# Side-chain changes in a minibinder for holo-[acyl-carrier-protein] synthase

The target is holo-[acyl-carrier-protein] synthase from Actinomycetes, an enzyme that attaches phosphopantetheine to acyl carrier protein. Its binding site is largely helical, edged by a short strand and loops, and mixes hydrophobic and charged side chains.

Target: MILGLGVDLVFVPDFARQLEVPGTRFLEVFTGAERRAVERRVADRRVDSGGSAADHYAARWAAKEAFIKAWSVAIAGQAPPIAPSDVVWQEIEVYSDAWSRPLLRLHGAVAREVTRTLGPLSGSTGQKPGPADPKSGSTGQKPGPAEPNSGPADQESGSEFEIRIHLSMSHDGDAATATVIIEQV

Starting 65-residue binder: MSWFPFAGFGSAGSLIRLHLAVFGPDMTEEQIDAAVDATHLSPEQKREFKRQAREYLARLRRRAQ

Backbone model:
């Protein structure tokens, strides 16, 4: 079930000018891994478009914004769970698989509030899979010493749904764009 | 406070949200003006945007006090 969809579009020339401002802190919204990934894409002659660093950063900013938009739709009727000024944008991280496909990974307060508002994250967002590993499936509950999890089957995680986050990004000409879908599976 | 202040300014609104996210209440009115002036917006849109951004910054500063 699709819970939310968000799209963002960045006019790259405006974005690039902000990166060039002396003392800019724009790169502070990106993780070290995100910055290194952009540097690799700019250096890699095998990519079709080549693109500037500004194109790749703008696409990743669009991804973070598109995620917040998708989340806002998914929680329609609720107040923002994190005040806009309190969002740690590095907690919405773009990374790539072995085939350079972009993915989203959530951390910290963003991951916690998504879990609280929508449900447990899966797949691309915080799971530690091997290719053959079953999902570990536990709810993350820590039983206290006073309440053993003595487990009638009715405490089951077997009826749990999971939240998956899908990302697509592109840049061309003066535009960078990203689309995010939040899905309950 | 809304997650999407300045939604009527499209991509330029997103950039100013980024500035305000990074600097918070420490952002100066001069920095707002320079950031908005560097966008592709029309002069009328820039004037309205600067007005809205000043109001938003004032709210951030009151929350920080």
């Amino acid at each position: 079930m699709i819970l939310g969809l968000g799209v963002d579009l960045v006019f790259v020339p405006d974005f690039a000018r902000q990166l060039e401002v002396p003392g800019t802190r724009f790169l502070e919204v990106f993780t070290g891994a995100e910055r290194r990934a952009v540097e690799r894409r700019v250096a890699d002659r095998r990519v079709d478009s080549g693109g500037s660093a500004a194109d790749h950063y703008a696409a990743r900013w669009a991804a973070k914004e598109a995620f917040i938009k998708a989340w806002s739709v998914a929680i329609a009727g609720q107040a923002p769970p994190i005040a806009p000024s309190d969002v740690v944008w590095q907690e919405i991280e773009v990374y790539s698989d072995a085939w350079s496909r972009p993915l989203l990974r959530l951390h910290g307060a963003v991951a916690r509030e998504v879990t609280r508002t929508l449900g447990p994250l899966s797949g691309s967002t915080g799971q530690k899979p091997g290719p053959a590993d079953p999902k570990s499936g536990s709810t993350g509950q820590k039983p206290g010493p006073a309440e053993p999890n003595s487990g009638p089957a009715d405490q089951e995680s077997g009826s749990e749904f999971e939240i998956r986050i899908h990302l697509s990004m592109s840049h061309d000409g003066d535009a960078a764009t990203a689309t995010v879908i939040i899905e309950q599976v | 406070m809304s997650w999407f202040p300045f939604a009527g300014f499209g991509s330029a609104g997103s950039l100013i949200r980024l500035h305000l996210a990074v600097f918070g209440p420490d952002m100066t009115e001069e920095q707002i003006d320079a950031a908005v002036d560097a966008t592709h917006l029309s002069p009328e849109q820039k004037r309205e945007f600067k007005r809205q951004a000043r109001e938003y910054l004032a709210r951030l500063r009151r929350r920080a006090q």

All structures and binding effects here are computed, not measured. Each mutant changes the working design, the best binder so far, and is compared with it.

## p.Trp3Arg, p.Leu18Phe and p.Phe23Gln

Binder loop residue Trp3 lies against target Ile68, Trp71, Ser72, Ile75, Pro80, Pro81 and Pro84. In the binder's first helix, Leu18 meets target Phe26, Val29 and Trp61, and Phe23 meets target Arg25. These changes may render the binder far less potent, by prediction.

Phe18 keeps its neighbours and Gln23 grazes target Arg25, but Arg3 finds no stable partner. A charge plausibly suits that mostly hydrophobic patch poorly, although no change is isolated.

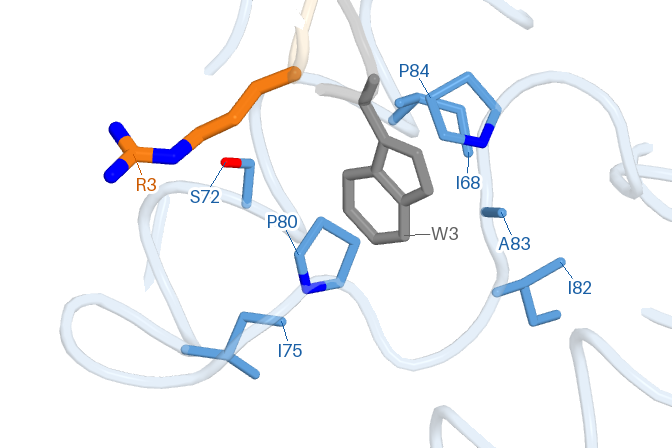
p.Trp3Arg near target Ile68, Ile75 and Pro80, with the old side chain gray, the new one orange and target residues blue. These views use one predicted model apiece and draw its polar contacts as dashes; a bond that most other predictions lack is treated as absent in the text.

## p.Phe23Arg

Binder Phe23 rests against target Arg25. Replacing it with arginine helps predicted binding, and this mutant becomes the working design.

Arg23 stays beside target Arg25 despite their shared charge, and binder Ser14 loses its hydrogen bond to target Glu65. The contacts do not explain the gain.

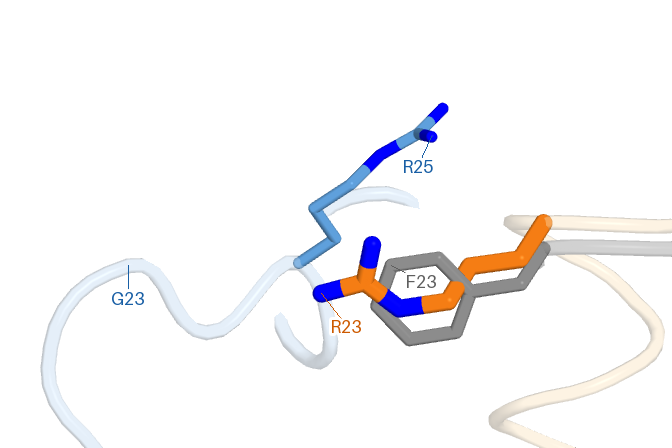
p.Phe23Arg near target Gly23 and Arg25.

## p.Arg23Met

Binder Arg23 holds a positive charge next to target Arg25. With methionine there, the modelled complex stays about as strong, and the working design stands.

Met23 only brushes target Gly23 and Arg25. Relief of repulsion may offset the looser contact.

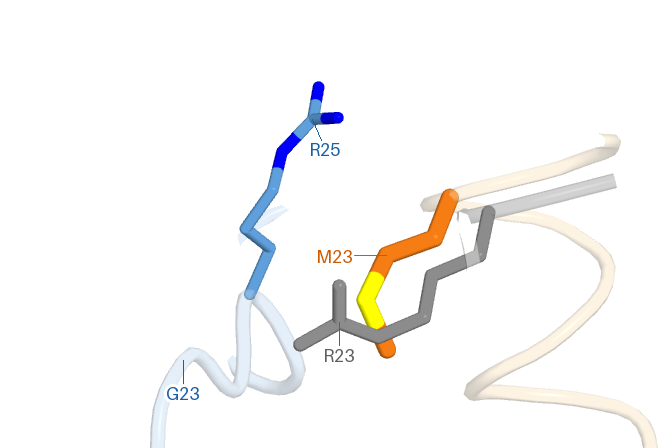
p.Arg23Met near target Gly23 and Arg25.

## p.Ser11Arg, p.Ala21Glu and p.Ala35Gly

Binder Ser11, in the first helix, hydrogen-bonds to the backbone of target Phe11, and Ala21 touches target Trp89. The backbone of second-helix Ala35 bonds to target Gln18. Applied together, the changes are predicted to be highly detrimental.

Arg11 lies along target Leu9, Val10 and Phe11 without serine's bond. Glu21 bonds to target Trp89, Gly35 keeps the backbone bond, and binder Ser14 loses its bond to target Trp61. The lost bonds may account for the cost, which cannot be assigned to one change.

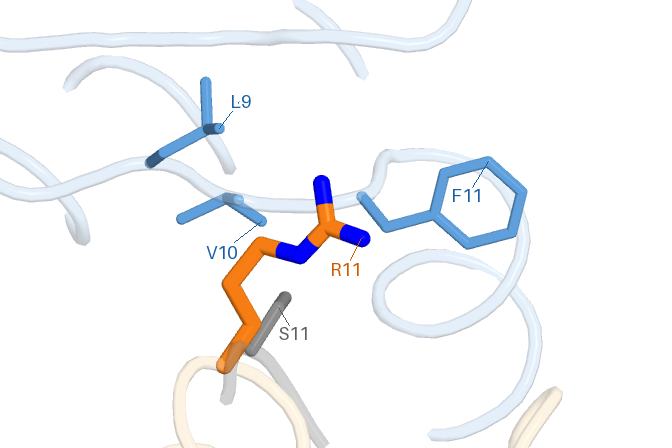
p.Ser11Arg near target Leu9, Val10 and Phe11.

## p.Ala21Ser and p.Arg23Met

Binder Ala21 touches target Trp89, and Arg23 adjoins target Arg25. What this mutant does to computed binding is improve it, and both changes are carried forward.

Ser21 hydrogen-bonds to target Trp89, which binder Arg17 now also touches, and Met23 contacts target Thr24 and Arg25. Since p.Arg23Met alone is neutral, serine is the likelier contributor, perhaps by adding a bond without glutamate's bulk or charge.

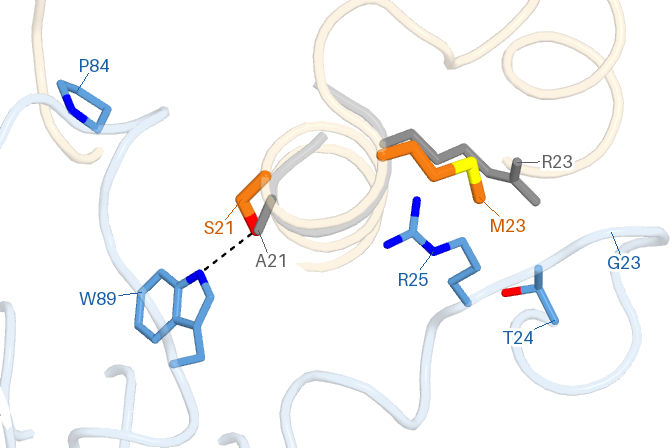
p.Ala21Ser and p.Arg23Met near target Thr24, Arg25 and Trp89.

## p.Leu15Trp, p.His19Met and p.Ala35Thr

In the first helix, binder Leu15 sits among target Asp14, Phe15, Gln18 and Phe26. Binder His19 touches target Phe26 and, like the Ala35 backbone, bonds to target Gln18. This mutant's predicted affinity sinks far below that of the working design.

Trp15 and Thr35 keep the old contacts, Met19 retains neither partner and meets target Thr24, and binder Ser11 loses its bond to the target backbone. Crowding by tryptophan is one possible cause.

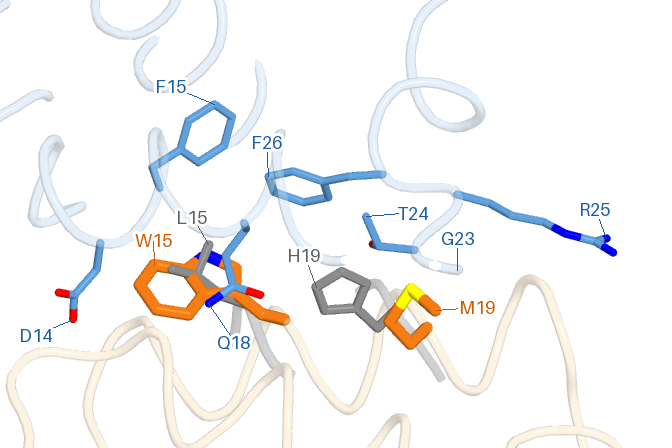
p.Leu15Trp and p.His19Met near target Phe15, Gln18, Thr24 and Phe26.

## p.Trp3Met and p.Ala35Gln

Besides covering its hydrophobic patch, binder Trp3 hydrogen-bonds to the backbone of target Ile82. Binder Ala35 bonds to target Gln18. The pair may render the binder much less potent, according to the prediction.

Met3 reaches only target Ser72 and Pro80. Gln35 keeps its backbone bond and adds target Val21, while binder His19 loses its bond to target Gln18. The patch may prefer a flat ring to a flexible chain, though Gln35 could contribute.

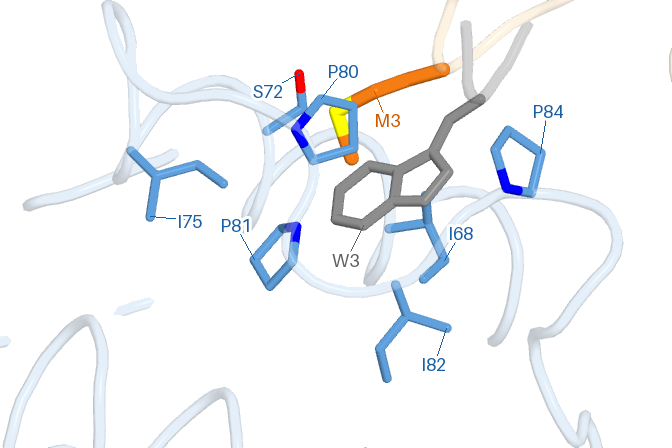
p.Trp3Met near target Ser72, Ile75, Pro80 and Ile82.

## p.Leu18Gly, p.Phe49Leu and p.Arg59Glu

Binder Leu18 contacts target Phe26, Val29 and Trp61, whereas third-helix Phe49 and Arg59 have no lasting target partners. These changes help modelled binding, and all enter the working design.

Gly18 scarcely reaches leucine's neighbours, and Leu49 and Glu59 stay off the interface. Binder Ser14 regains its bond to target Glu65, and binder His19 adds contact with target Val21 and a bond to target Thr24. Removing bulk may let the helix settle differently, but no change is isolated.

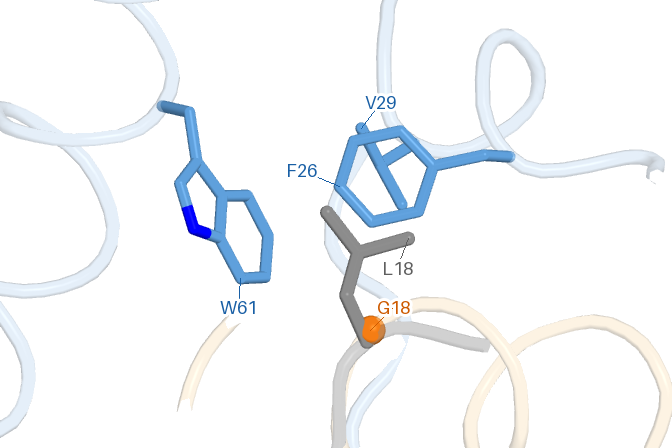
p.Leu18Gly near target Phe26, Val29 and Trp61.

## p.Gly8Glu, p.Met27Leu and p.Arg47Lys

Binder loop residues Gly8 and Met27 and third-helix Arg47 make no persistent target contact. After these changes, the computed complex is about as strong as before, and none is kept.

The replacements also stay clear of the target, which probably explains the tolerance. Binder Trp3 shifts its bond from the backbone of target Ile82 to that of Gln78.

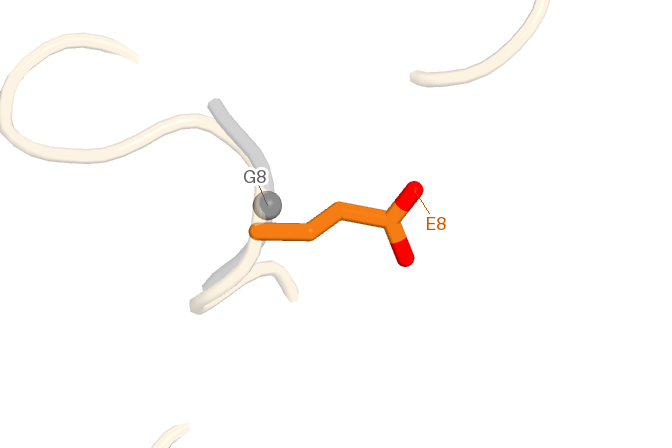
p.Gly8Glu, with no target residue close enough to draw.

## p.Ser2Lys and p.Arg17Glu

Binder Ser2 grazes target Pro84, and first-helix Arg17 forms a salt bridge with target Glu65 and touches target Trp89. The pair is predicted to be roughly neutral and is not adopted.

Lys2 remains peripheral, while Glu17 puts a negative charge near target Glu65. The salt bridge appears dispensable here, for reasons the contacts do not reveal.

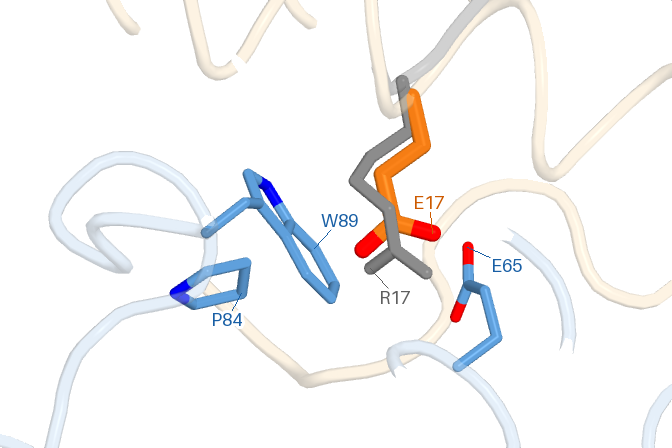
p.Arg17Glu near target Glu65 and Trp89.

## p.Leu15Val, p.Ala34Leu and p.Ala35Glu

Binder Leu15 meets target Asp14, Phe15, Gln18 and Phe26. Binder Ala34 skims target Val21, and Ala35 bonds to target Gln18. This mutant does essentially nothing to predicted binding, so the working design stands.

Val15 gives up only target Asp14. Leu34 and Glu35 both contact target Val21, and Glu35 adds a bond to target Thr24, while binder His19 loses its bond to target Gln18. Gains and losses may cancel.

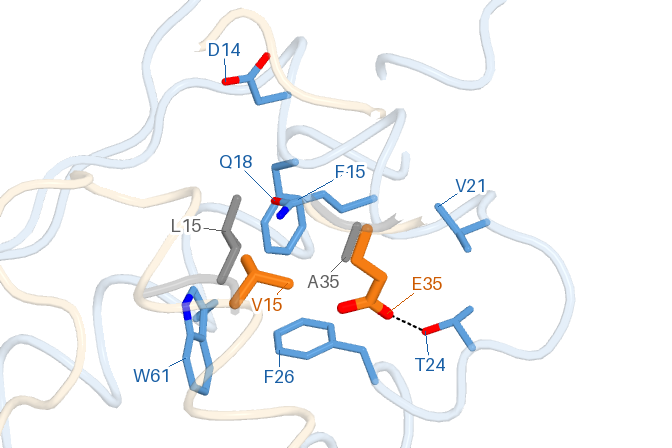
p.Leu15Val and p.Ala35Glu near target Phe15, Gln18, Val21, Thr24 and Phe26.

## p.Ala38Pro

Binder Ala38, in the second helix, touches target Arg17 and bonds to it through the backbone. The mutant's computed affinity stays about level, and proline is not retained.

Pro38 keeps the contact without the bond, suggesting that the bond contributes little.

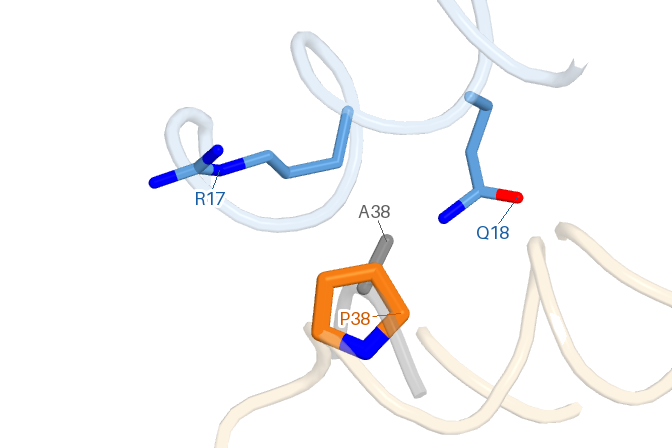
p.Ala38Pro near target Arg17 and Gln18.

## p.Trp3Phe

Binder Trp3 spans the patch from target Ile68 to Pro84. Phenylalanine is predicted to leave the binder about equally potent, and tryptophan stays.

Phe3 contacts only target Ser72, Ile75 and Pro80 and makes no hydrogen bond. A smaller aromatic ring seems sufficient.

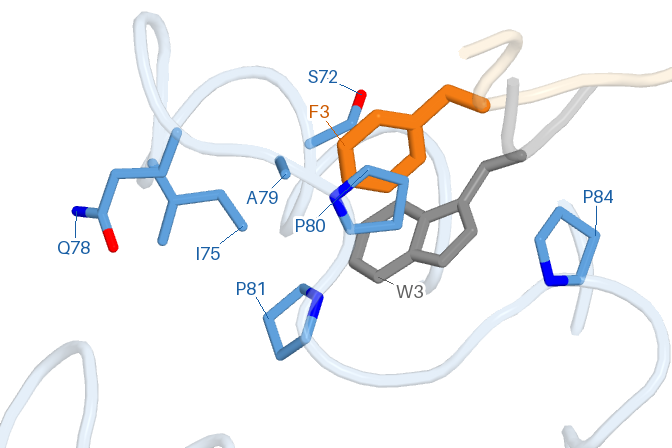
p.Trp3Phe near target Ser72, Ile75 and Pro80.

## p.Trp3Tyr

Binder Trp3 combines broad contact with a bond to the target backbone. Tyrosine hardly alters modelled binding and is not carried forward.

Tyr3 touches target Ser72 and Pro80, just as Met3 does. Contacts alone therefore cannot separate those mutants, and the ring itself, or the accompanying p.Ala35Gln, may make the difference.

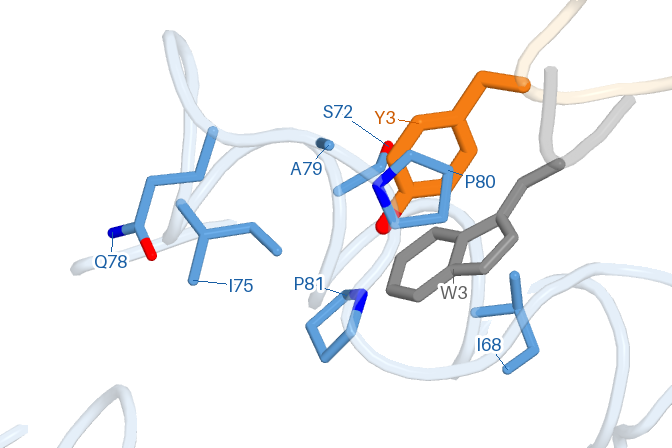
p.Trp3Tyr near target Ser72, Ile75 and Pro80.

## p.Trp3Tyr, p.His19Val and p.Ala34Gln

Binder Trp3 covers its patch, His19 bonds to target Gln18 and Thr24, and Ala34 skims target Val21. With these changes, the predicted complex holds about as well as before, and the working design stands.

Tyr3 again meets target Ser72 and Pro80, Val19 keeps only target Phe26, and Gln34 brushes target Val21 and Pro22. Binder Ser14 also loses its bonds, so neither its bonding nor histidine's appears essential.

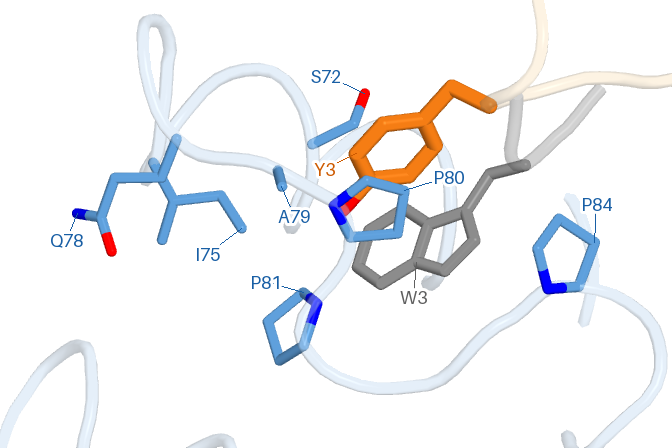
p.Trp3Tyr near target Ser72, Pro80 and Pro84.

## What the target wants from a binder

The best design carries p.Leu18Gly, p.Ala21Ser, p.Phe23Met, p.Phe49Leu and p.Arg59Glu. It is predicted to bind far better than the starting design, with a confidently modelled interface.

Final binder: MSWFPFAGFGSAGSLIRGHLSVMGPDMTEEQIDAAVDATHLSPEQKRELKRQAREYLAELRRRAQ

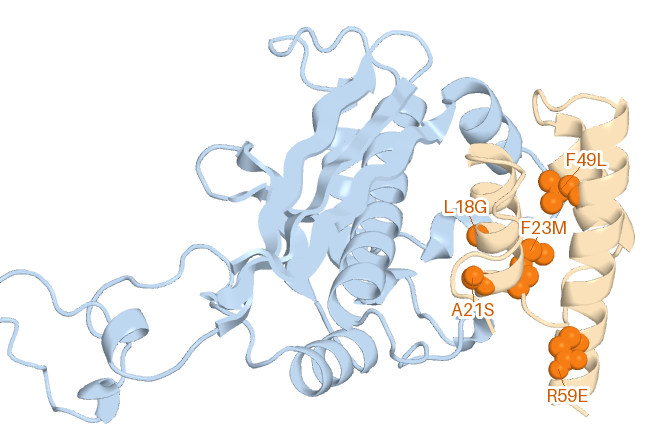
The final complex, with the target pale blue, the binder pale orange and side chains that differ from the start as orange spheres.

The predictions favor an aromatic residue at binder position 3, against target Ser72 and Pro80, and a modest aliphatic one at position 15, against target Phe15 and Phe26. They favor serine at binder positions 11 and 21, bonding to the target Phe11 backbone and Trp89, respectively. Glycine is accepted at position 18, and methionine or arginine at 23. Binder Phe4, against target Ile68, Lys69 and Ser72, and His40, against target Phe11 and Asp14, also carry the interface but are untested.

Binder positions 17, 19, 34 and 38 tolerate the loss or exchange of some contacts. The predictions caution against arginine or methionine at position 3, arginine at 11, tryptophan at 15 and glutamate at 21, although each appears only alongside other changes.